# Tracing mutations in a nanobody against protein-L-isoaspartate O-methyltransferase

The target was protein-L-isoaspartate O-methyltransferase from Pseudomonadota.

Target sequence: MRHVVTDPKRTAANRQGIGMTSQRTRERLVDQLIALGVQDVRVLDVMRSTPRHLFLDEALAHRAYEDKSLPIGHNQTLSRPYTVARMSELLLASCAAKKVLEIGTGSGYQTSVLAQLVPRLLTMERIEPLLDRARDRLQQIGIHNVVYKHGDGHEGWPAREPFDGIMVTAAPLQVPQALQWQLSEGGCMIIPVGDNDQYLLKITRSGNHFSKQKIEAANFVPLVNGLL

Starting nanobody, numbered sequentially rather than by an antibody scheme: QVQLVETGGGLVQPGGSLRLSCTASGFKGRIVIATWYRQAPGKQRELVAVIRVLIGLTNYTDSVRGRFTISRDNTKNMVYLQMNSLKPEDTAVYYCNVNFNDSWGQGTQVTVSS

Here is the predicted structure of the unmutated complex.
């Protein structure tokens, strides 16, 4: 009889990795993130412990801890560890982050990092097979403070607004208006914007005004309309 | 080299209580997640309780919710599982884990029988 996916022992062995996915390899990644300027100790501690290799196909697991983006199918990518860490620390520095919306669940890796840093996380993915897989992975490793929606990221999640923080992990050509209006007072959105020349923006809400700060260059897949 | 040592198991009657302890040593950084698992005879190891240390959230599998409490000592690498209103179905070897560690301790046997 085949082992069930929810076997804690087999799940734990997969989480922990072998050889190129070991704890030492993850610690070396953290040293690289520090050298690249990631400063938030909470984020660094989460990056050290989180088994990134479980969010990739087994064929790619040996590359999980290189600071590179990797394919996850459906023309989507798993962001560089640097990008994940950097966006996480920006969000935490910019708002109370009590209730956070993530646009672009993808493989679930950024979701798993955020779920260890914020008490309430909602995540949206337009591609249903990716969302289903991400939910299974997160439950398998014991992360239960996440609510999932198959939906169009441009619309946000009006039934659950407002959000203290919004993190967008795919790049629209311009900031979606719906997302800005779903921020709580003093809330913050971290979002890449553009096509060939993308920049990561920090947007902060104050009343009916939204301040925008350009942070750094970015390279994300496009935020696509509609559902799959 | 991370070491995990579980203690506090034993034989108890239905309705009784036990407090499990987990000592973790030999790792860098701080504990960000701690978990308890259990494995009953002939069954697969299952997640029982989790605490996300940085945000103070706990969660439990449905069969133990309201009866078990996971906690930790803020000053040390100690994790606890308070088990109340124990049932024969809780009979298992209990294992802790921290930070998705790749090795396991010996576990501690909990036996609930009349």
């Amino acid at each position: 009889m085949r082992h069930v996916v929810t076997d804690p022992k087999r799940t734990a062995a997969n989480r922990q990795g072998i050889g190129m996915t070991s704890q030492r390899t993850r610690e070396r990644l953290v040293d690289q993130l520090i050298a690249l300027g990631v400063q938030d100790v909470r984020v660094l501690d989460v990056m050290r412990s989180t088994p990134r290799h479980l969010f990739l196909d087994e064929a790619l697991a040996h590359r999980a801890y290189e600071d590179k983006s990797l394919p996850i199918g459906h023309n989507q990518t798993l962001s560089r560890p640097y990008t994940v860490a950097r966006m996480s620390e920006l969000l935490l520095a910019s708002c109370a982050a009590k209730k956070v919306l993530e646009i672009g669940t993808g493989s679930g890796y950024q979701t798993s990092v955020l779920a260890q840093l914020v008490p309430r996380l909602l995540t949206m993915e337009r591609i249903e097979p990716l969302l289903d897989r991400a939910r299974d992975r997160l439950q398998q490793i014991g992360i239960h403070n996440v609510v999932y929606k198959h939906g169009d990221g441009h619309e946000g999640w009006p039934a659950r607004e407002p959000f203290d923080g919004i993190m967008v992990t795919a790049a629209p050509l311009q900031v979606p208006q719906a997302l800005q209006w779903q921020l709580s007072e003093g809330g913050c959105m971290i979002i890449p914007v553009g096509d060939n020349d993308q920049y990561l923006l920090k947007i902060t809400r104050s009343g009916n005004h939204f301040s925008k700060q350009k942070i750094e260059a970015a390279n994300f897949v496009p935020l696509v309309n509609g559902l799959l | 080299q991370v070491q995990l040592v579980e203690t506090g198991g034993g034989l108890v009657q239905p309705g009784g209580s036990l407090r499990l302890s987990c000592t973790a040593s030999g790792f860098k950084g701080r504990i960000v997640i701690a978990t308890w698992y259990r494995q009953a005879p002939g069954k697969q190891r299952e997640l029982v309780a989790v605490i996300r240390v940085l945000i103070g959230l706990t969660n439990y599998t449905d069969s133990v919710r309201g009866r078990f409490t996971i906690s930790r000592d803020n000053t040390k690498n100690m994790v606890y599982l308070q088990m109340n209103s124990l049932k024969p179905e809780d009979t298992a070897v209990y294992y802790c884990n921290v930070n998705f560690n790749d090795s396991w301790g010996q576990g501690t046997q909990v036996t609930v029988s009349s």

The structures and outcomes described here were computed, not measured, and real binding may differ.

## I55H

The first candidate put histidine in place of the binder's I55, a CDR2 residue that rested against target L117 and V118. The prediction was a looser binder than the starting design, which remained the reference. No reliable pose emerged, but a polar ring may have been a poor partner for those two hydrophobic side chains.

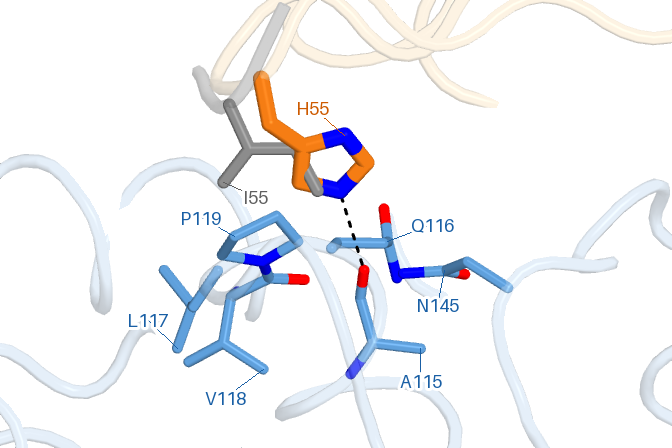
I55H near target L117, V118 and P119, with the old side chain in gray, the new one in orange and target residues in blue. Throughout, dashed lines are the polar contacts of just the one model drawn; a bond that most other predictions lack is treated as absent in the text.

## N99D

In CDR3, N99 lay against target S49. Changing it to aspartate produced far looser predicted binding than the reference, and the mutation was dropped. The candidate could not be placed on the target with confidence. Because the two side chains are nearly the same shape, the likely cost was the new negative charge or the loss of the amide's hydrogen bond donor.

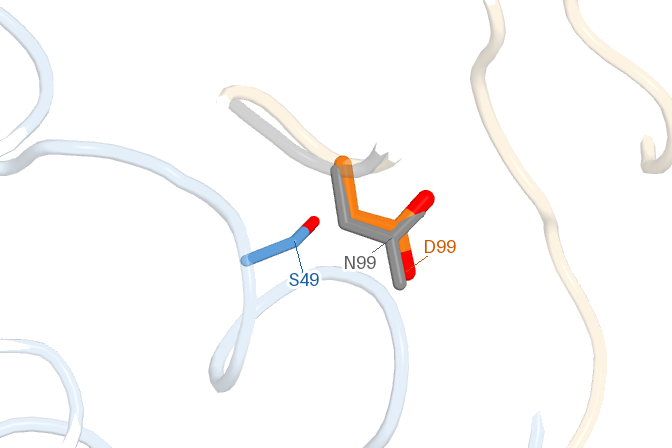
N99D laid onto the earlier design's pose, beside target S49.

## L54Q

The binder's L54, in CDR2, packed against target R42. The glutamine variant was predicted to bind far less tightly than the reference, so leucine stayed. The resulting pose was too uncertain to interpret. Arginine has a hydrocarbon stem beneath its charged tip, and leucine may have covered that surface better than a polar amide could.

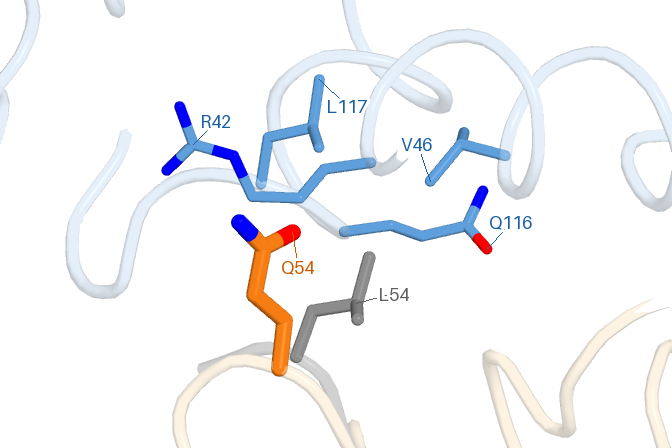
L54Q laid onto the earlier design's pose, with target R42, V46, Q116 and L117.

## N59L

This candidate swapped N59, a CDR2 residue touching target H144, for leucine. Predicted affinity held, and the reference was unchanged. Leucine leaned on the same histidine, suggesting that this contact depended more on a side chain of suitable size than on polarity.

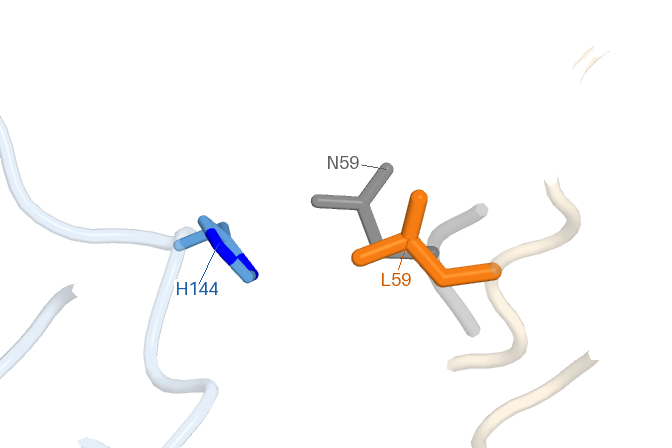
N59L beside target H144.

## S103Y

S103 in CDR3 had no consistent contact with the target. Introducing tyrosine there had essentially no effect on predicted binding, and serine was kept. The binder's pose shifted, but the ring found no steady partner either, which may be why the added bulk brought nothing.

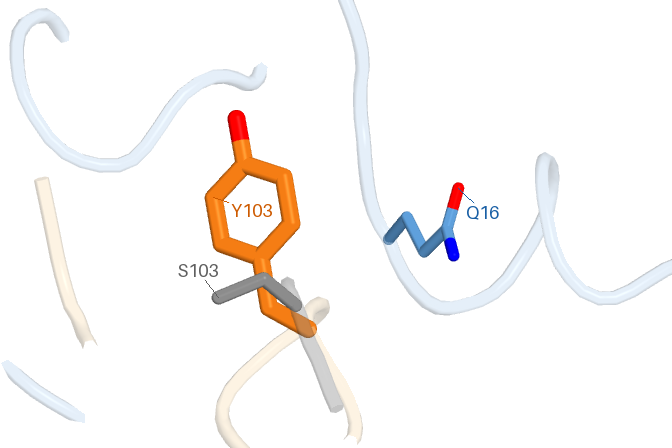
S103Y shown with target Q16.

## R52N

Asparagine replaced R52 in CDR2, where the arginine had hydrogen-bonded to target N145 and the backbone of G142 while packing against I143 and N145. This candidate was expected to be far looser than the reference and was set aside. It gave no trustworthy pose. One plausible reading was that asparagine was too small to fill the space against this target loop.

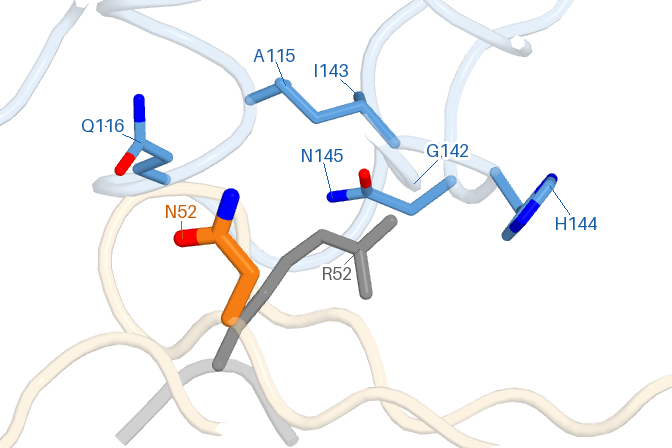
R52N laid onto the earlier design's pose, near target G142, I143, H144 and N145.

## R52G

Glycine at the same position removed the side chain that had reached target G142, I143 and N145. Compared with the reference, this produced much weaker modelled binding, and arginine stayed. Again the pose was unresolved. An empty space could account for both this result and the asparagine one, and glycine may also have made CDR2 floppier.

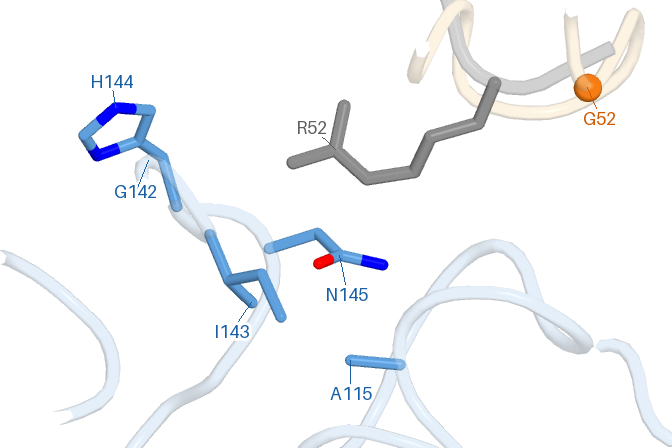
R52G with target A115 and the loop from G142 to N145.

## K28H

In CDR1, K28 sat against target E27. The histidine variant was predicted to bind about as tightly as the reference and was not carried forward. Histidine kept the contact with E27. The lysine had formed no salt bridge there, so its positive charge had probably contributed little.

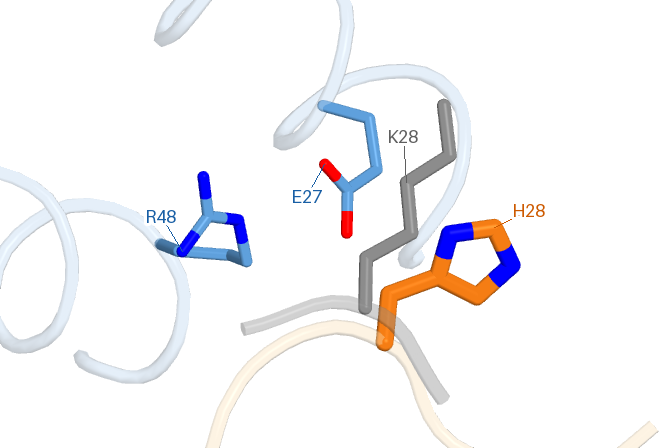
K28H near target E27 and R48.

## G29Y and I55V

Two binder mutations came together here. G29 in CDR1, which only grazed target D45 and R48, became tyrosine, while I55, against target L117 and V118, became valine. Predicted affinity increased, and the pair entered the new reference.

Y29 hydrogen-bonded to target E27 and packed against both E27 and R48. V55 kept the isoleucine's partners and added target P119. Elsewhere, binder L47 met target H144, and binder D102 formed a salt bridge with target R26. In exchange, binder K28 left target E27, binder V32 left target D45, and binder R52 lost its hydrogen bond to the target's G142 backbone.

Giving position 29 a large side chain that could both pack and hydrogen-bond was a plausible source of the gain, but neither mutation was tried alone on the starting design, so the credit belonged to the pair.

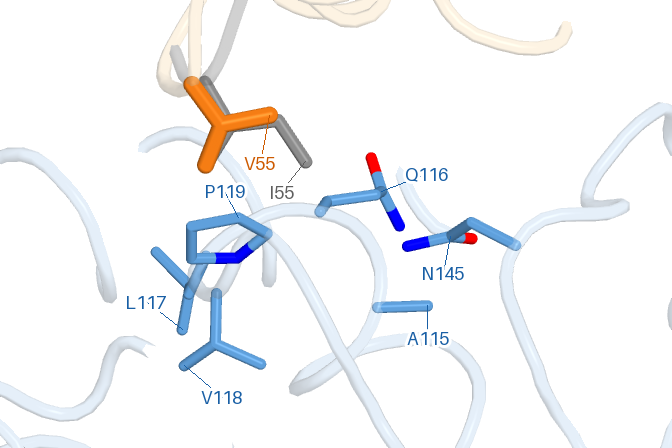
I55V near target L117, V118 and P119.

## D102S

In CDR3, D102 now held a salt bridge with target R26. Introducing serine improved predicted binding, and this candidate became the reference.

The pose shifted, the salt bridge disappeared, and S102 only brushed target I18. Those contacts did not explain the gain. Possibly the aspartate had paid more to shed its surrounding water than the salt bridge returned, or its removal let the binder settle more comfortably.

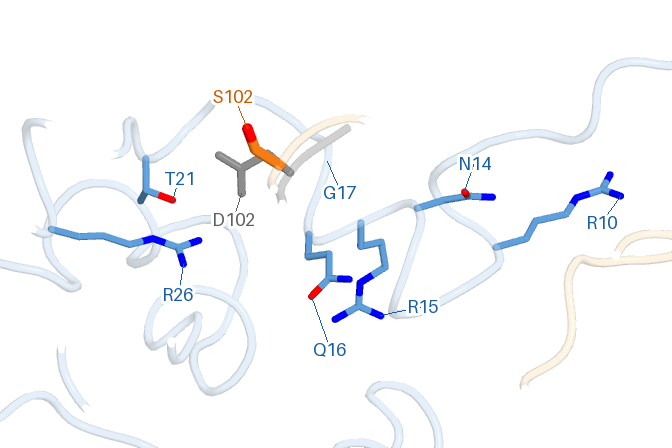
D102S with target Q16, G17, T21 and R26.

## R52Q

This candidate put glutamine in place of binder R52, which by now hydrogen-bonded to the backbone of target A115 and packed against N145. The prediction was a far tighter binder than the reference, and R52Q was carried forward.

Q52 kept the bond to A115 and formed another to target N145. Nearby, binder V50 came against target G142, and binder L57 against target N145. A more compact, neutral side chain may have let CDR2 sit closer while still filling space that asparagine and glycine could not. Those two had been tried in the starting design, however, so the surroundings may have mattered as much as size.

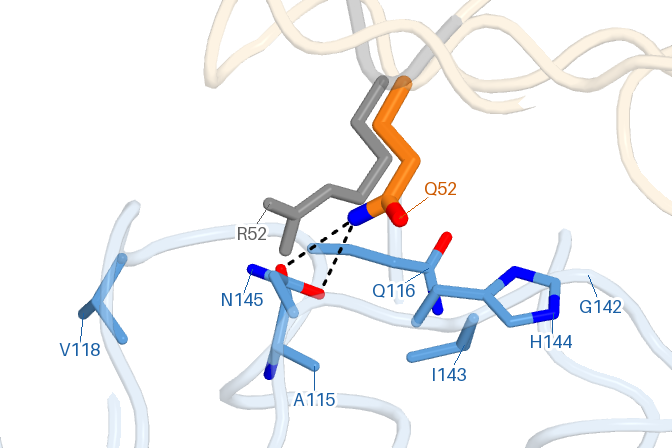
R52Q with target A115, G142 and N145.

## Y29Q and N101L

Binder Y29, which hydrogen-bonded to target E27 and lay against E27 and R48, became glutamine. At the same time, N101 in CDR3, in only glancing contact with target G17 and I18, became leucine. Together they produced predicted binding equivalent to the reference, and neither was kept.

Q29 still touched target R48 but lost E27, L101 skimmed target Q23, and binder V32 regained its contact with target D45. The tyrosine's hydrogen bond therefore seemed dispensable in this setting, although the other changes could have masked its loss.

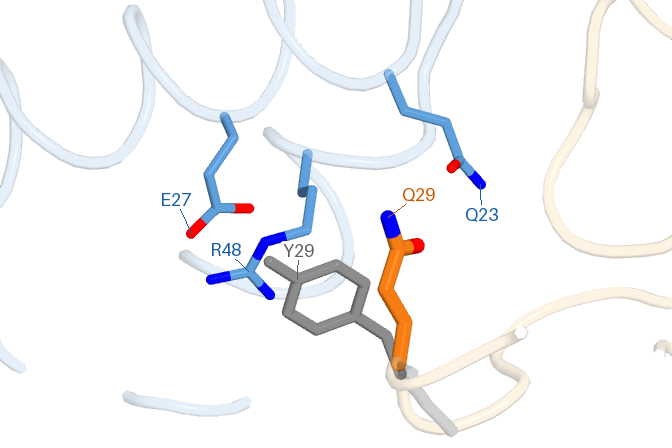
Y29Q near target Q23, E27 and R48.

## Q52I

Binder Q52 hydrogen-bonded to target N145 and the backbone of A115. The isoleucine variant was expected to bind about as tightly as the reference, which kept its glutamine.

I52 packed against target Q116, I143 and H144 instead, and binder N99 gained a backbone hydrogen bond to target R26. These contacts apparently made up for the lost bonds. Across everything tried at position 52, the best-fitting explanation was a preference for an uncharged residue with enough bulk, whether polar or hydrophobic.

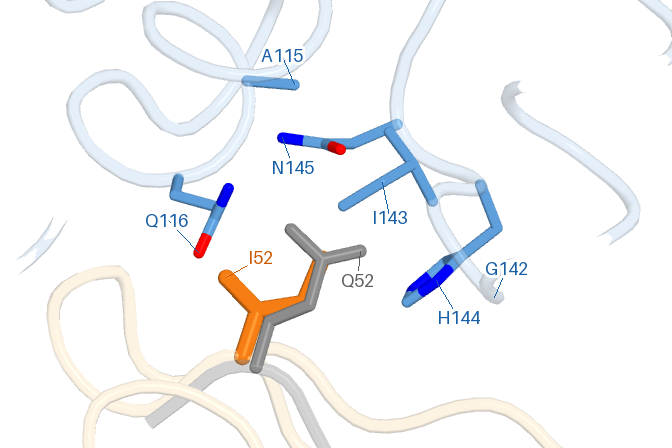
Q52I with target Q116, I143 and H144.

## S102Q

In the current reference, binder S102 made a backbone-to-backbone hydrogen bond with target G17. With glutamine in its place, computed affinity held, and serine stayed. Q102 hydrogen-bonded to target T21 and packed against it, seemingly trading one contact for another of similar worth.

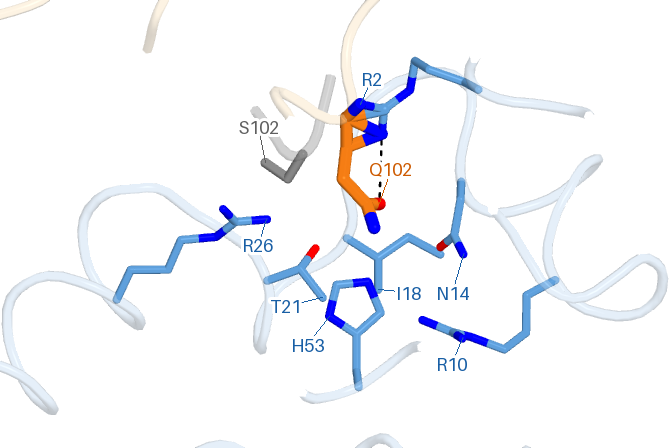
S102Q near target I18, T21 and R26.

## S102N

Asparagine was also tried in place of S102, whose backbone paired with target G17. The mutation left predicted binding essentially unchanged and was not adopted. N102 rested against target T21. Serine, glutamine and asparagine fared alike despite their different contacts, which hinted that aspartate's drawback had been its charge rather than its size.

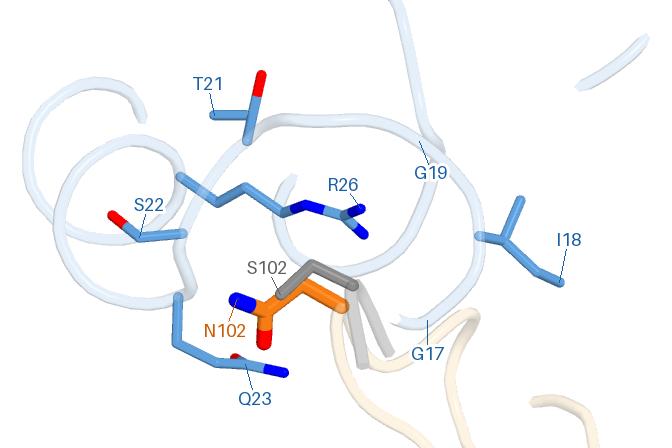
S102N near target G17, T21 and R26.

## V55I

This candidate restored the original isoleucine at binder position 55, where valine touched target L117, V118 and P119. It was predicted to be on par with the reference, so valine remained.

I55 touched the same residues, although binder Q52 lost its hydrogen bond to target N145. The patch appeared to accept either branched hydrophobic residue. That made I55V a less likely source of the earlier paired gain, though the design had changed since then.

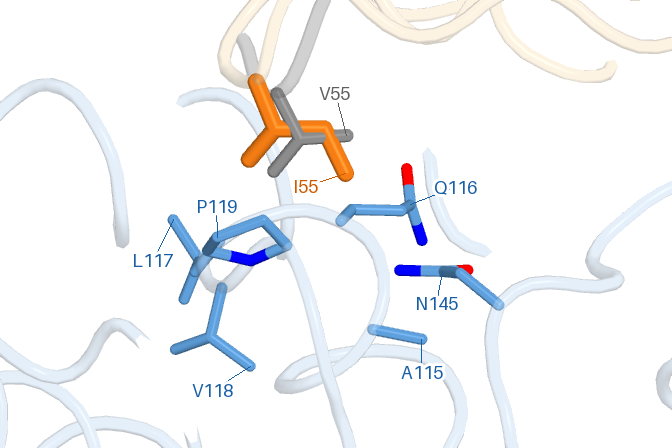
V55I with target L117, V118, P119 and N145.

## G29Y, R52Q, I55V and D102S together

The best design carried these four mutations. It had a confidently modelled interface and was predicted to bind far more tightly than the starting nanobody.

Final sequence: QVQLVETGGGLVQPGGSLRLSCTASGFKYRIVIATWYRQAPGKQRELVAVIQVLVGLTNYTDSVRGRFTISRDNTKNMVYLQMNSLKPEDTAVYYCNVNFNSSWGQGTQVTVSS

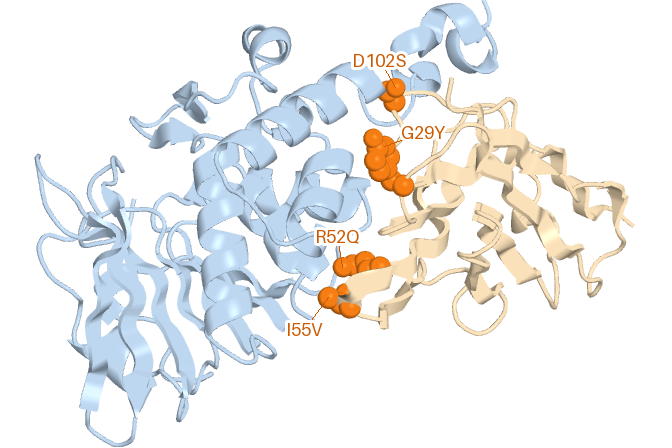
The whole final complex, with the target in pale blue, the binder in pale orange and the side chains that differ from the start as orange spheres.

The predictions favored a binder whose CDR2 fitted closely against two target stretches, A115 to P119 and G142 to N145. Binder position 52 did best with a fairly bulky, uncharged side chain, either glutamine or isoleucine. Position 55 suited valine or isoleucine, while position 59 accepted asparagine or leucine against target H144.

In CDR1, the favored design set Y29 against target E27 and R48, though glutamine served when paired with N101L. Binder R30 formed a salt bridge with target D45, and F100 in CDR3 nestled among target I18, S49, T50, P51 and I141. Framework residues Y37, L47 and W104 added further contacts. R30, F100 and these framework positions were never mutated, so their importance was inferred from the structure alone. Elsewhere in CDR3, the predictions favored neutral polar residues: asparagine at 99, and serine, asparagine or glutamine at 102.

The choices to avoid, at least in the designs where they were modelled, were aspartate at binder position 99 or 102, glycine or asparagine at 52, glutamine in place of L54, and histidine at 55.